# Design review: a two-helix minibinder against a pterin-kinase surface

The target is 2-amino-4-hydroxy-6-hydroxymethyldihydropteridine diphosphokinase from a Chloroflexota bacterium, an enzyme of folate biosynthesis. The site poses a mixed chemical problem. One target helix offers small apolar footholds, Val18, Leu21 and Ala22, set among the acids Glu14, Glu19 and Glu25 and the polar Gln15 and Gln26. Beside it lie a strand with Ile32 and Val35 and a loop running through Ser36, Pro37 and Val38. A binder has to cover the greasy patches while satisfying the charges and exposed backbone around them.

The starting binder, a 93-residue minibinder, approaches this surface with two helices. Helix 1 runs along the target helix and reaches the strand and loop; helix 2 covers the Glu14 to Gln26 face. Nothing here was tested in the laboratory: the structures and the effects on binding are all model predictions.

Target sequence: MQVLITLGSNINREQNVVEALARLEQQPDLEILAVSPVYVTQAVGADGKAAAQPAFSNAAICAETDLDPFTLRSKLRALEAAMGRVRTADKFAPRPIDLDIAFYGDRVLEVAGKVIPDPDVLRFAHVAAPLADVAGDWIHPQTGQTLAEIAAQHSM

Starting binder sequence: DDEDDDDEDRDRRRFLRRFYRILSFLFNFYFNNDDDGDDEGIEDLRKILDFFKALFLDFAKSKNLDLSDEELEEFNEKLDEFFNEYIELKRLQ

Computed backbone of the complex, before any changes:
């Protein structure tokens, strides 16, 4: 099964993206097929304009796996926890990386209360653009559009 | 498949190729974000490559992969080539 996974980081972004990729490569049940460029997204101020606050880095990968969606999600959460610098005493510490299942093939499903495909694909350019880079010819199972078409509809 | 051949040798070659693929991706990532061609950007790249080498060695150990001295030297040469190529291309811009 081919899947699309989104990555997001706002802390030590370059090291955390590198570490996330390396940890994903360590998973014997997962093979990275493609990786997007990193998109830097500015924080938006209260007036709706760009703020001077630190930016977010967003990327996506395409991977091959035989894991079911629940097992895959559990692995991604374990990788996030490992990258949280082993935060044993403070559960409110920032997470260096967010790893989410954006697409699980052409399936429409729910995993532990999270909808797949990720609704944010239709809402945010910083989600759609990297996904289009690794899977632009993929058809969104609910809209019938390609990811390239969806990304083109967003203003970046 | 279920071939009873040298699975460890296959795993070692796959491990090396996957890490080289990540390194190639990192080159495109850093080169295409080229607003930081200054000394701070170069020092940050050195830190990332040192971090990547540490990850490579740690993961090889965790998989019980016996990398030869020649394979380790080749990996270090790839890192040096990556760094030198990045520096050269930034000078041309």
């Amino acid at each position: 099964m081919q899947v699309l996974i989104t990555l997001g980081s706002n802390i030590n972004r370059e090291q955390n993206v590198v570490e996330a990729l390396a940890r994903l490569e360590q998973q014997p049940d997962l093979e990275i097929l493609a990786v997007s460029p990193v998109y830097v997204t500015q924080a938006v101020g209260a007036d709706g304009k760009a703020a001077a606050q630190p930016a977010f880095s967003n990327a996506a990968i395409c991977a091959e796996t035989d894991l079911d969606p629940f097992t895959l999600r559990s692995k991604l959460r374990a990788l996030e926890a490992a990258m949280g610098r082993v935060r044993t005493a403070d559960k409110f510490a920032p997470r260096p990386i967010d790893l989410d299942i954006a697409f699980y093939g052409d399936r429409v499903l729910e995993v532990a209360g999270k909808v797949i495909p990720d609704p944010d694909v239709l809402r945010f350019a910083h989600v759609a653009a990297p996904l289009a880079d690794v899977a632009g010819d993929w058809i969104h199972p609910q809209t019938g559009q390609t990811l390239a078409e969806i990304a083109a509809q967003h203003s970046m | 498949d279920d071939e009873d051949d040298d699975d460890e040798d296959r795993d070692r070659r796959r491990f090396l190729r996957r890490f080289y693929r990540i390194l190639s991706f990192l080159f495109n990532f850093y080169f295409n974000n080229d607003d930081d061609g200054d000394d701070e950007g170069i020092e940050d790249l050195r830190k990332i490559l040192d971090f990547f080498k540490a990850l490579f060695l740690d993961f090889a150990k965790s998989k019980n992969l016996d990398l030869s001295d020649e394979e380790l030297e080749e990996f270090n040469e790839k890192l040096d080539e990556f760094f030198n190529e990045y520096i050269e291309l930034k000078r041309l811009q």

## 1. Phe19 to His and Leu26 to Val

This mutant paired Phe19 to His with Leu26 to Val, both on binder helix 1. It was predicted to diminish binding, so the starting binder remained the working design. Phe19 had made only light contact with target Ala22 and Gln26, while Leu26 lay against target Val18. The model gave no reliable placement for the mutant, so its new contacts are unknown. A likely factor is lost apolar surface, since His is more polar than Phe and Val is smaller than Leu, but the two effects cannot be separated.

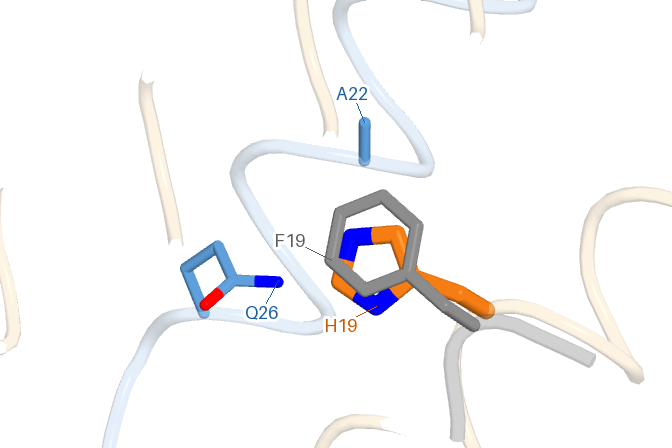
Close-up of Phe19 to His, with the old side chain in gray, the new one in orange, and target residues Ala22 and Gln26 in blue. Only one of the repeated predictions is pictured each time, with dashes for its possible hydrogen bonds; a bond that most other predictions lack is treated as absent in the text.

## 2. Phe15 to Trp and Arg21 to Met

Two more helix 1 positions changed here: Phe15 to Trp and Arg21 to Met. Computed binding went down sharply, and the working design stayed as it was. Phe15 had only grazed target Gln26, but the side chain of Arg21 had hydrogen-bonded to the backbone of target Ile32. Met cannot make that bond, which may explain much of the loss. Trp15 might also have contributed, and the mutant's own contacts could not be modelled with confidence.

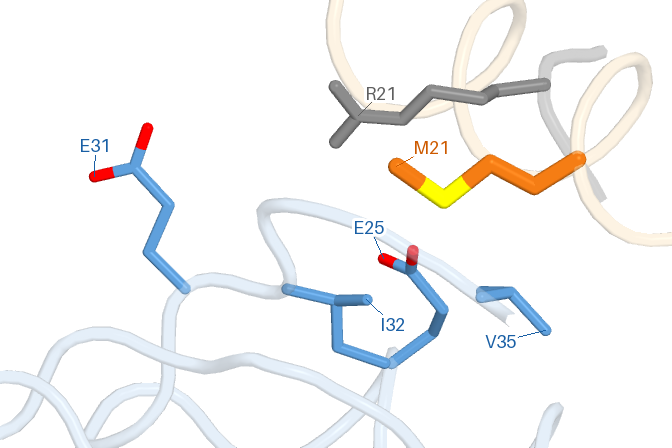
Close-up of Arg21 to Met, with target residues Glu25, Glu31, Ile32 and Val35.

## 3. Leu55 to Asn and Lys63 to Gln

On binder helix 2, Leu55 to Asn was combined with Lys63 to Gln. Predicted affinity fell by a large margin, and the mutant was set aside. Leu55 had rested on target Glu19, and Lys63 on target Gln26 near the helix end. No dependable arrangement emerged for the replacements. Asn is smaller and more polar than Leu, and Gln lacks the charge of Lys; either change could have hurt, and the pairing hides which mattered.

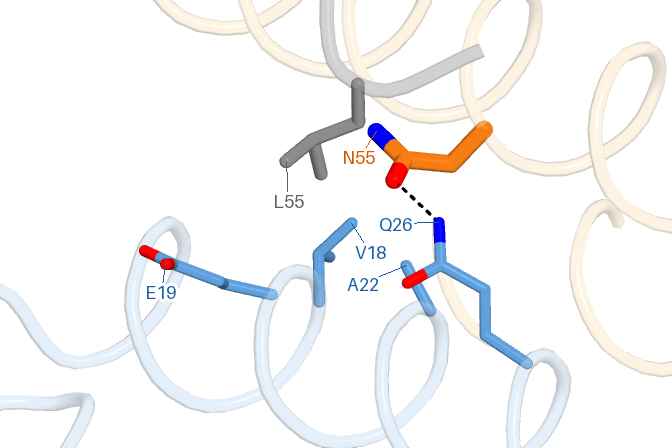
Close-up of Leu55 to Asn, with target residues Val18, Glu19, Ala22 and Gln26.

## 4. Arg14 to His and Arg18 to Asn

This mutant carried Arg14 to His and Arg18 to Asn, early in helix 1. It was predicted to diminish binding greatly, leaving the working design in place. Arg14 had no lasting contact with the target. Arg18 had several: a salt bridge with target Glu25, packing against the same residue, and hydrogen bonds to the backbone of target Glu25 and Leu30. Asn is short and neutral, so losing the charge pair is a reasonable suspect, although the model could not place the new side chains securely.

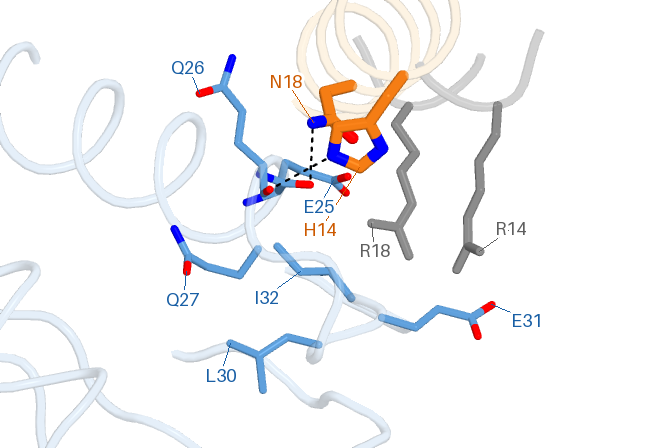
Close-up of Arg18 to Asn and Arg14 to His, with target residues Glu25, Gln26, Gln27, Leu30, Glu31 and Ile32.

## 5. Leu26 to Phe and Tyr30 to Arg

Here Leu26 to Phe came with Tyr30 to Arg, both on helix 1. Computed binding dropped heavily, and the mutation pair was not kept. Leu26 had packed against target Val18, and Tyr30 had hydrogen-bonded to target Glu14. Arg could in principle pair with that acid, so charge alone does not account for the result. The bulk of Phe at position 26 may have been too much, but the interface of this mutant was not resolved.

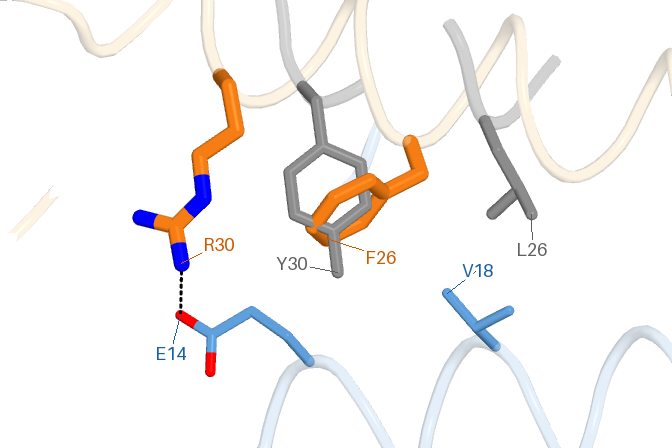
Close-up of Leu26 to Phe and Tyr30 to Arg, with target residues Glu14 and Val18.

## 6. Phe51 to Ile and Leu55 to Trp

Helix 2 received Phe51 to Ile and Leu55 to Trp. The model expected much weaker binding, and the working design held its place. Phe51 had covered target Gln15 and Glu19, with Leu55 beside it on Glu19. The mutations reversed the local sizes, putting a smaller, non-aromatic side chain at 51 and a much larger one at 55. That mismatch may be the cause, though no trustworthy contacts were available to confirm it.

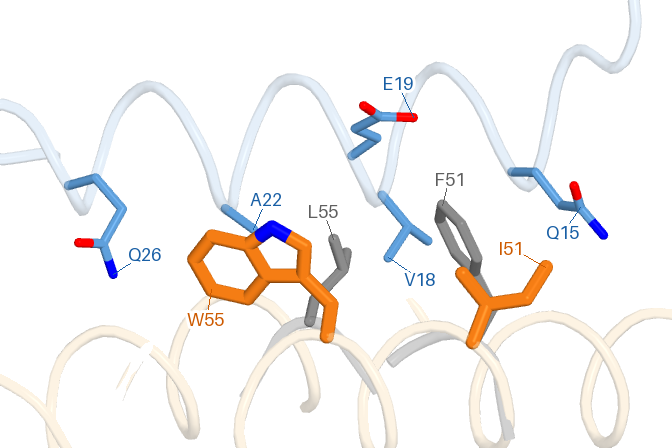
Close-up of Leu55 to Trp and Phe51 to Ile, the mutant laid onto the earlier design's pose, with target residues Gln15, Val18, Glu19, Ala22 and Gln26.

## 7. Leu26 to Ile

Leu26 to Ile was made by itself. Predicted affinity was essentially unchanged, so the working design was retained. Ile26 kept the packing against target Val18, and elsewhere binder Lys63 picked up a hydrogen bond to target Gln26. The neutral outcome probably reflects how alike the two side chains are: both are apolar and of the same size.

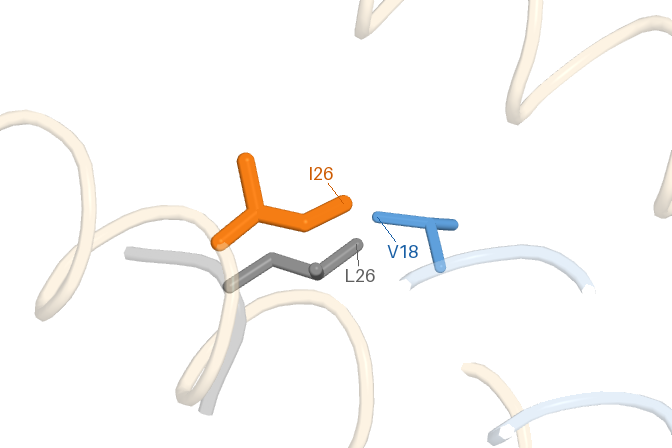
Close-up of Leu26 to Ile, with target residue Val18.

## 8. Phe25 to Trp and Ile48 to Leu

This mutant joined Phe25 to Trp on helix 1 with Ile48 to Leu on helix 2. It was predicted to boost binding and became the working design. Phe25 had packed on target Val35; Trp25 covered both Ile32 and Val35. Ile48 had touched target Glu14 and Gln15; Leu48 kept those and added Val18. Wider apolar contact at both places plausibly helped, but the gain belongs to the pair, not to either mutation separately.

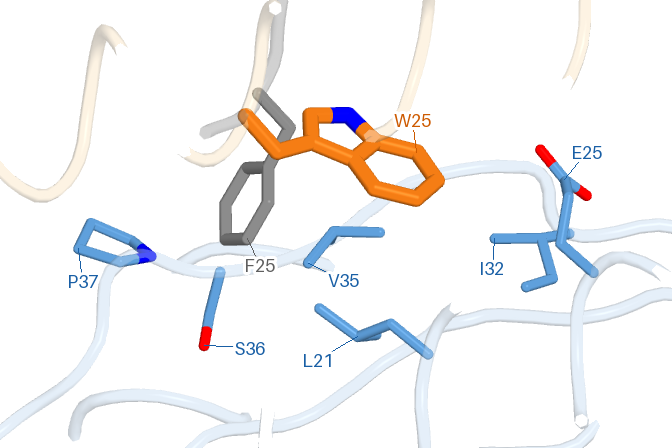
Close-up of Phe25 to Trp, with target residues Leu21, Glu25, Ile32, Val35, Ser36 and Pro37.

## 9. Phe29 to Gln

Phe29 to Gln was a lone mutation at the loop-facing part of helix 1. Computed binding went up, and the mutant was adopted as the working design. Phe29 had packed on target Val38. Gln29 instead lay against Pro37, and its side chain hydrogen-bonded to the backbone of Val38. Binder Arg21 also gained packing on target Ile32. The likely benefit is that a polar side chain can satisfy exposed loop backbone where Phe cannot.

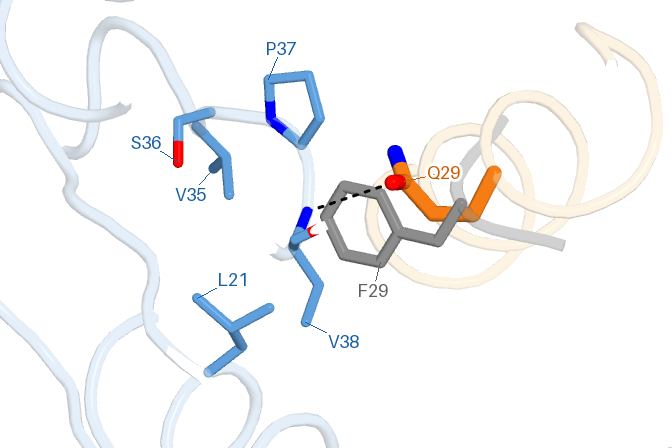
Close-up of Phe29 to Gln, with target residues Leu21, Val35, Ser36, Pro37 and Val38.

## 10. Arg21 to Gln

Arg21 to Gln was also made singly. Predicted affinity collapsed, and the working design was left alone. Arg21 now formed a salt bridge with target Glu25, hydrogen-bonded to the backbone of Ile32 and packed on Ile32. Gln can still hydrogen-bond but carries no charge, so the missing salt bridge is the simplest explanation. The mutant's actual contacts remained uncertain.

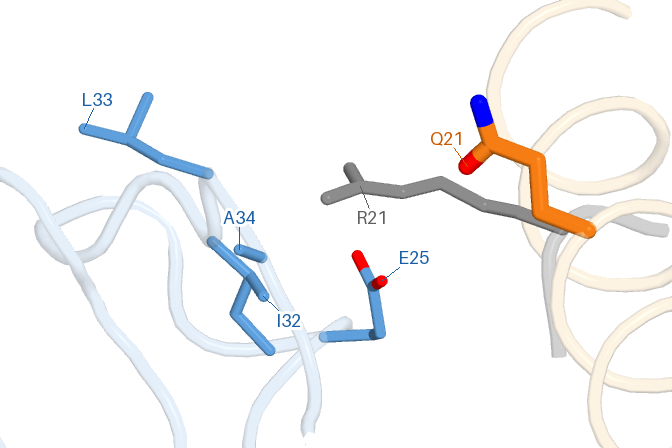
Close-up of Arg21 to Gln, the mutant laid onto the earlier design's pose, with target residues Glu25, Ile32, Leu33 and Ala34.

## 11. Phe19 to Leu and Leu55 to Ala

One mutation fell on each helix: Phe19 to Leu and Leu55 to Ala. The pair was predicted to diminish binding severely and was dropped. In the working design Phe19 packed on target Ala22 and Leu55 on target Glu19. Both replacements are apolar but smaller, which suggests that lost bulk was costly. Which position suffered more cannot be told, as the model offered no firm interface.

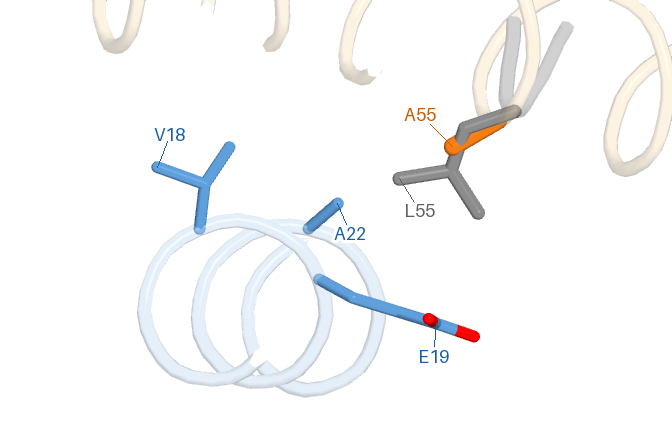
Close-up of Leu55 to Ala, with target residues Val18, Glu19 and Ala22.

## 12. Gln29 to Glu and Phe51 to Lys

Gln29 to Glu on helix 1 was tried together with Phe51 to Lys on helix 2. Computed binding fell a long way, and neither mutation was carried forward. This time the interface was modelled clearly. Glu29 kept the contact with target Pro37 and the hydrogen bond to the backbone of Val38, and added packing on Val38. Lys51 formed a salt bridge with target Glu19 but lost Phe51's contact with Gln15. These contacts do not explain so large a drop; at most, they show that a new salt bridge was not enough to rescue the pair.

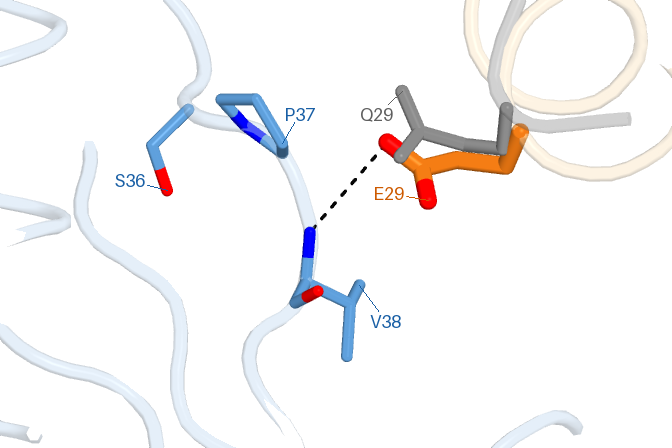
Close-up of Gln29 to Glu, with target residues Ser36, Pro37 and Val38.

## 13. Arg18 to Val and Leu48 to Phe

This mutant combined Arg18 to Val with Leu48 to Phe. Binding was predicted to weaken drastically, so the working design stood. Arg18 had packed on target Glu25 and hydrogen-bonded to its backbone; Leu48 had spanned target Glu14, Gln15 and Val18. Val brings no charge to face the acid, a probable handicap, while Phe is bulkier than Leu. Their shares cannot be divided, and the altered interface was not defined.

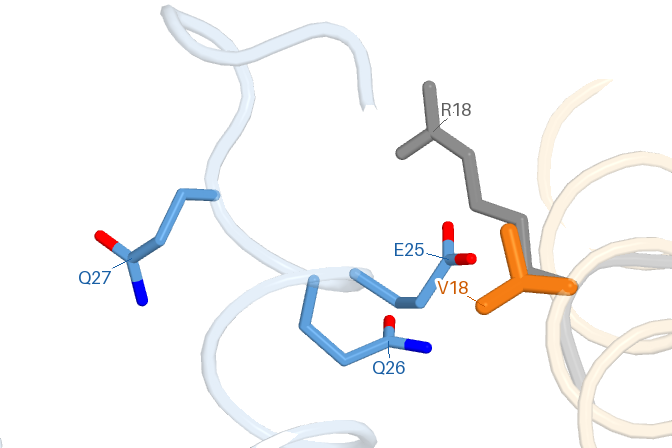
Close-up of Arg18 to Val, the mutant laid onto the earlier design's pose, with target residues Glu25, Gln26 and Gln27.

## 14. Leu26 to Glu and Leu48 to Ile

Leu26 to Glu was paired with Leu48 to Ile, the latter restoring the starting residue. Predicted affinity fell steeply, and the mutant was rejected. Leu26 and Leu48 had both packed on target Val18, with Leu48 also reaching Glu14 and Gln15. A negative charge at 26 is a poor match for apolar Val18, and this probably weighed heavily. Still, the mutations were not tested apart, and no credible new contacts were obtained.

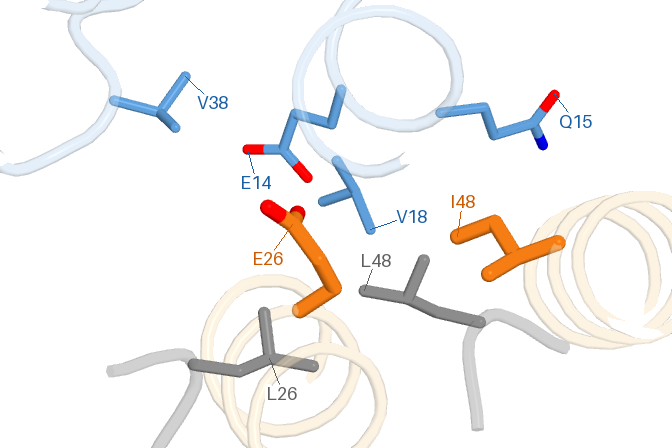
Close-up of Leu48 to Ile and Leu26 to Glu, with target residues Glu14, Gln15, Val18 and Val38.

## 15. Glu40 to Leu and Ser62 to Glu

Glu40 to Leu, in the loop between the helices, was joined by Ser62 to Glu on helix 2. The pair was predicted to boost binding and became the working design. Neither original residue had a stable contact with the target. Leu40 packed on target Glu14, whereas Glu62 still touched nothing consistently. Binder Gln29 also moved its packing from target Pro37 to Val38. Replacing an acid with an apolar side chain near Glu14 may have helped, but the contribution of Glu62 is unknown.

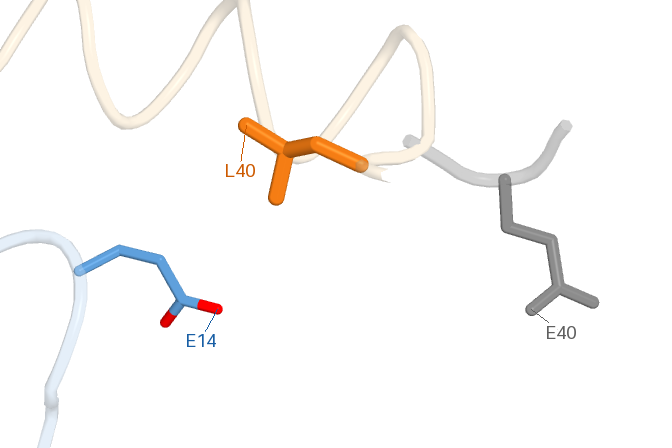
Close-up of Glu40 to Leu, the old binder laid onto the new pose, with target residue Glu14.

## 16. Leu48 to Phe and Leu55 to Val

Two helix 2 leucines changed: Leu48 to Phe and Leu55 to Val. Computed binding went down by a wide margin, and the working design was kept. Leu48 had packed on target Glu14, Gln15 and Val18, and Leu55 on Val18 and Glu19. One replacement is larger and the other smaller, so a poorer fit around Val18 is a fair inference. The model did not settle on contacts that could test it.

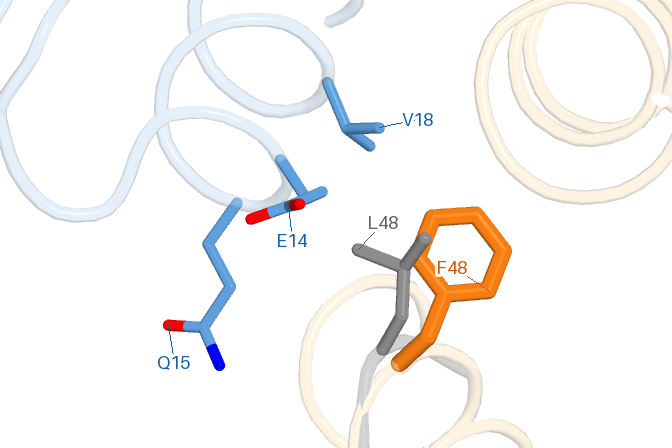
Close-up of Leu48 to Phe, the mutant laid onto the earlier design's pose, with target residues Glu14, Gln15 and Val18.

## 17. Ile22 to His

Ile22 to His stood alone, at the middle of helix 1. It was predicted to diminish binding strongly, and the working design did not change. Binder Ile22 had packed on target Ala22 and Glu25. His is more polar, and so probably a weaker partner for the apolar surface of Ala22. How His22 would sit could not be modelled reliably.

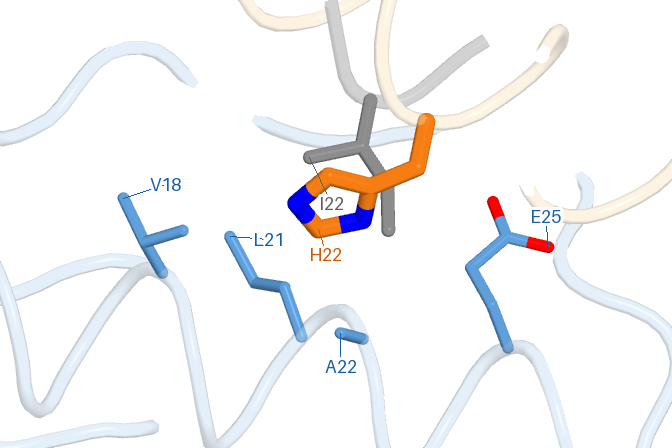
Close-up of Ile22 to His, with target residues Val18, Leu21, Ala22 and Glu25.

## The final design

The best design was the one reached with Glu40 to Leu and Ser62 to Glu. It also carried Phe25 to Trp, Phe29 to Gln and Ile48 to Leu, and its predicted affinity was far above that of the starting binder. In its confidently modelled interface, Trp25 packed on target Leu21, Val35 and Val38 and hydrogen-bonded to the backbone of Ser36.

Final binder sequence: DDEDDDDEDRDRRRFLRRFYRILSWLFNQYFNNDDDGDDLGIEDLRKLLDFFKALFLDFAKEKNLDLSDEELEEFNEKLDEFFNEYIELKRLQ

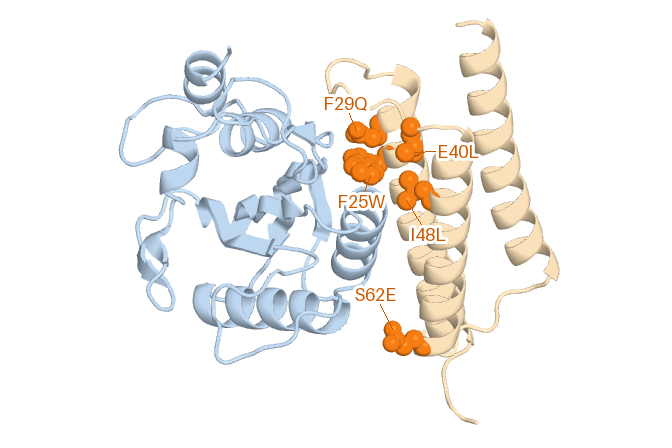
The whole final complex, with the target in pale blue, the binder in pale orange, and the side chains that differ from the start as orange spheres.

## What this target wants from a binder

The predictions favor a positive charge facing target Glu25. Arg21 has the clearest support, because Gln failed there on its own; Met failed too, alongside another mutation. Arg18 appears to play a similar part, though Asn and Val were tried only in pairs.

Around target Val18 and Ala22, they favor apolar side chains of fitting size. Ile22 should not become His. Position 26 accepted Leu or Ile equally, while Val, Phe and Glu appeared only in losing pairs. Leu is the safest choice at 55, where Asn, Trp, Ala and Val all belonged to losing pairs. Leu48 came in with a winning pair, and Phe there twice accompanied a loss. Phe19 and Phe51 are best kept, with the same caution about paired mutations.

Toward the strand and loop, the predictions favor a broad aromatic at 25, where Trp arrived in a winning pair, and Gln at 29, whose benefit was isolated. Near target Glu14, apolar Leu40 looks preferable to an acid, although it was tested only with Ser62 to Glu.

What to avoid, on this evidence, is removing the arginine charges, placing polar or acidic groups against the apolar patches, and assuming that a new salt bridge will repay lost packing. Separating the paired mutations would be the most informative next step.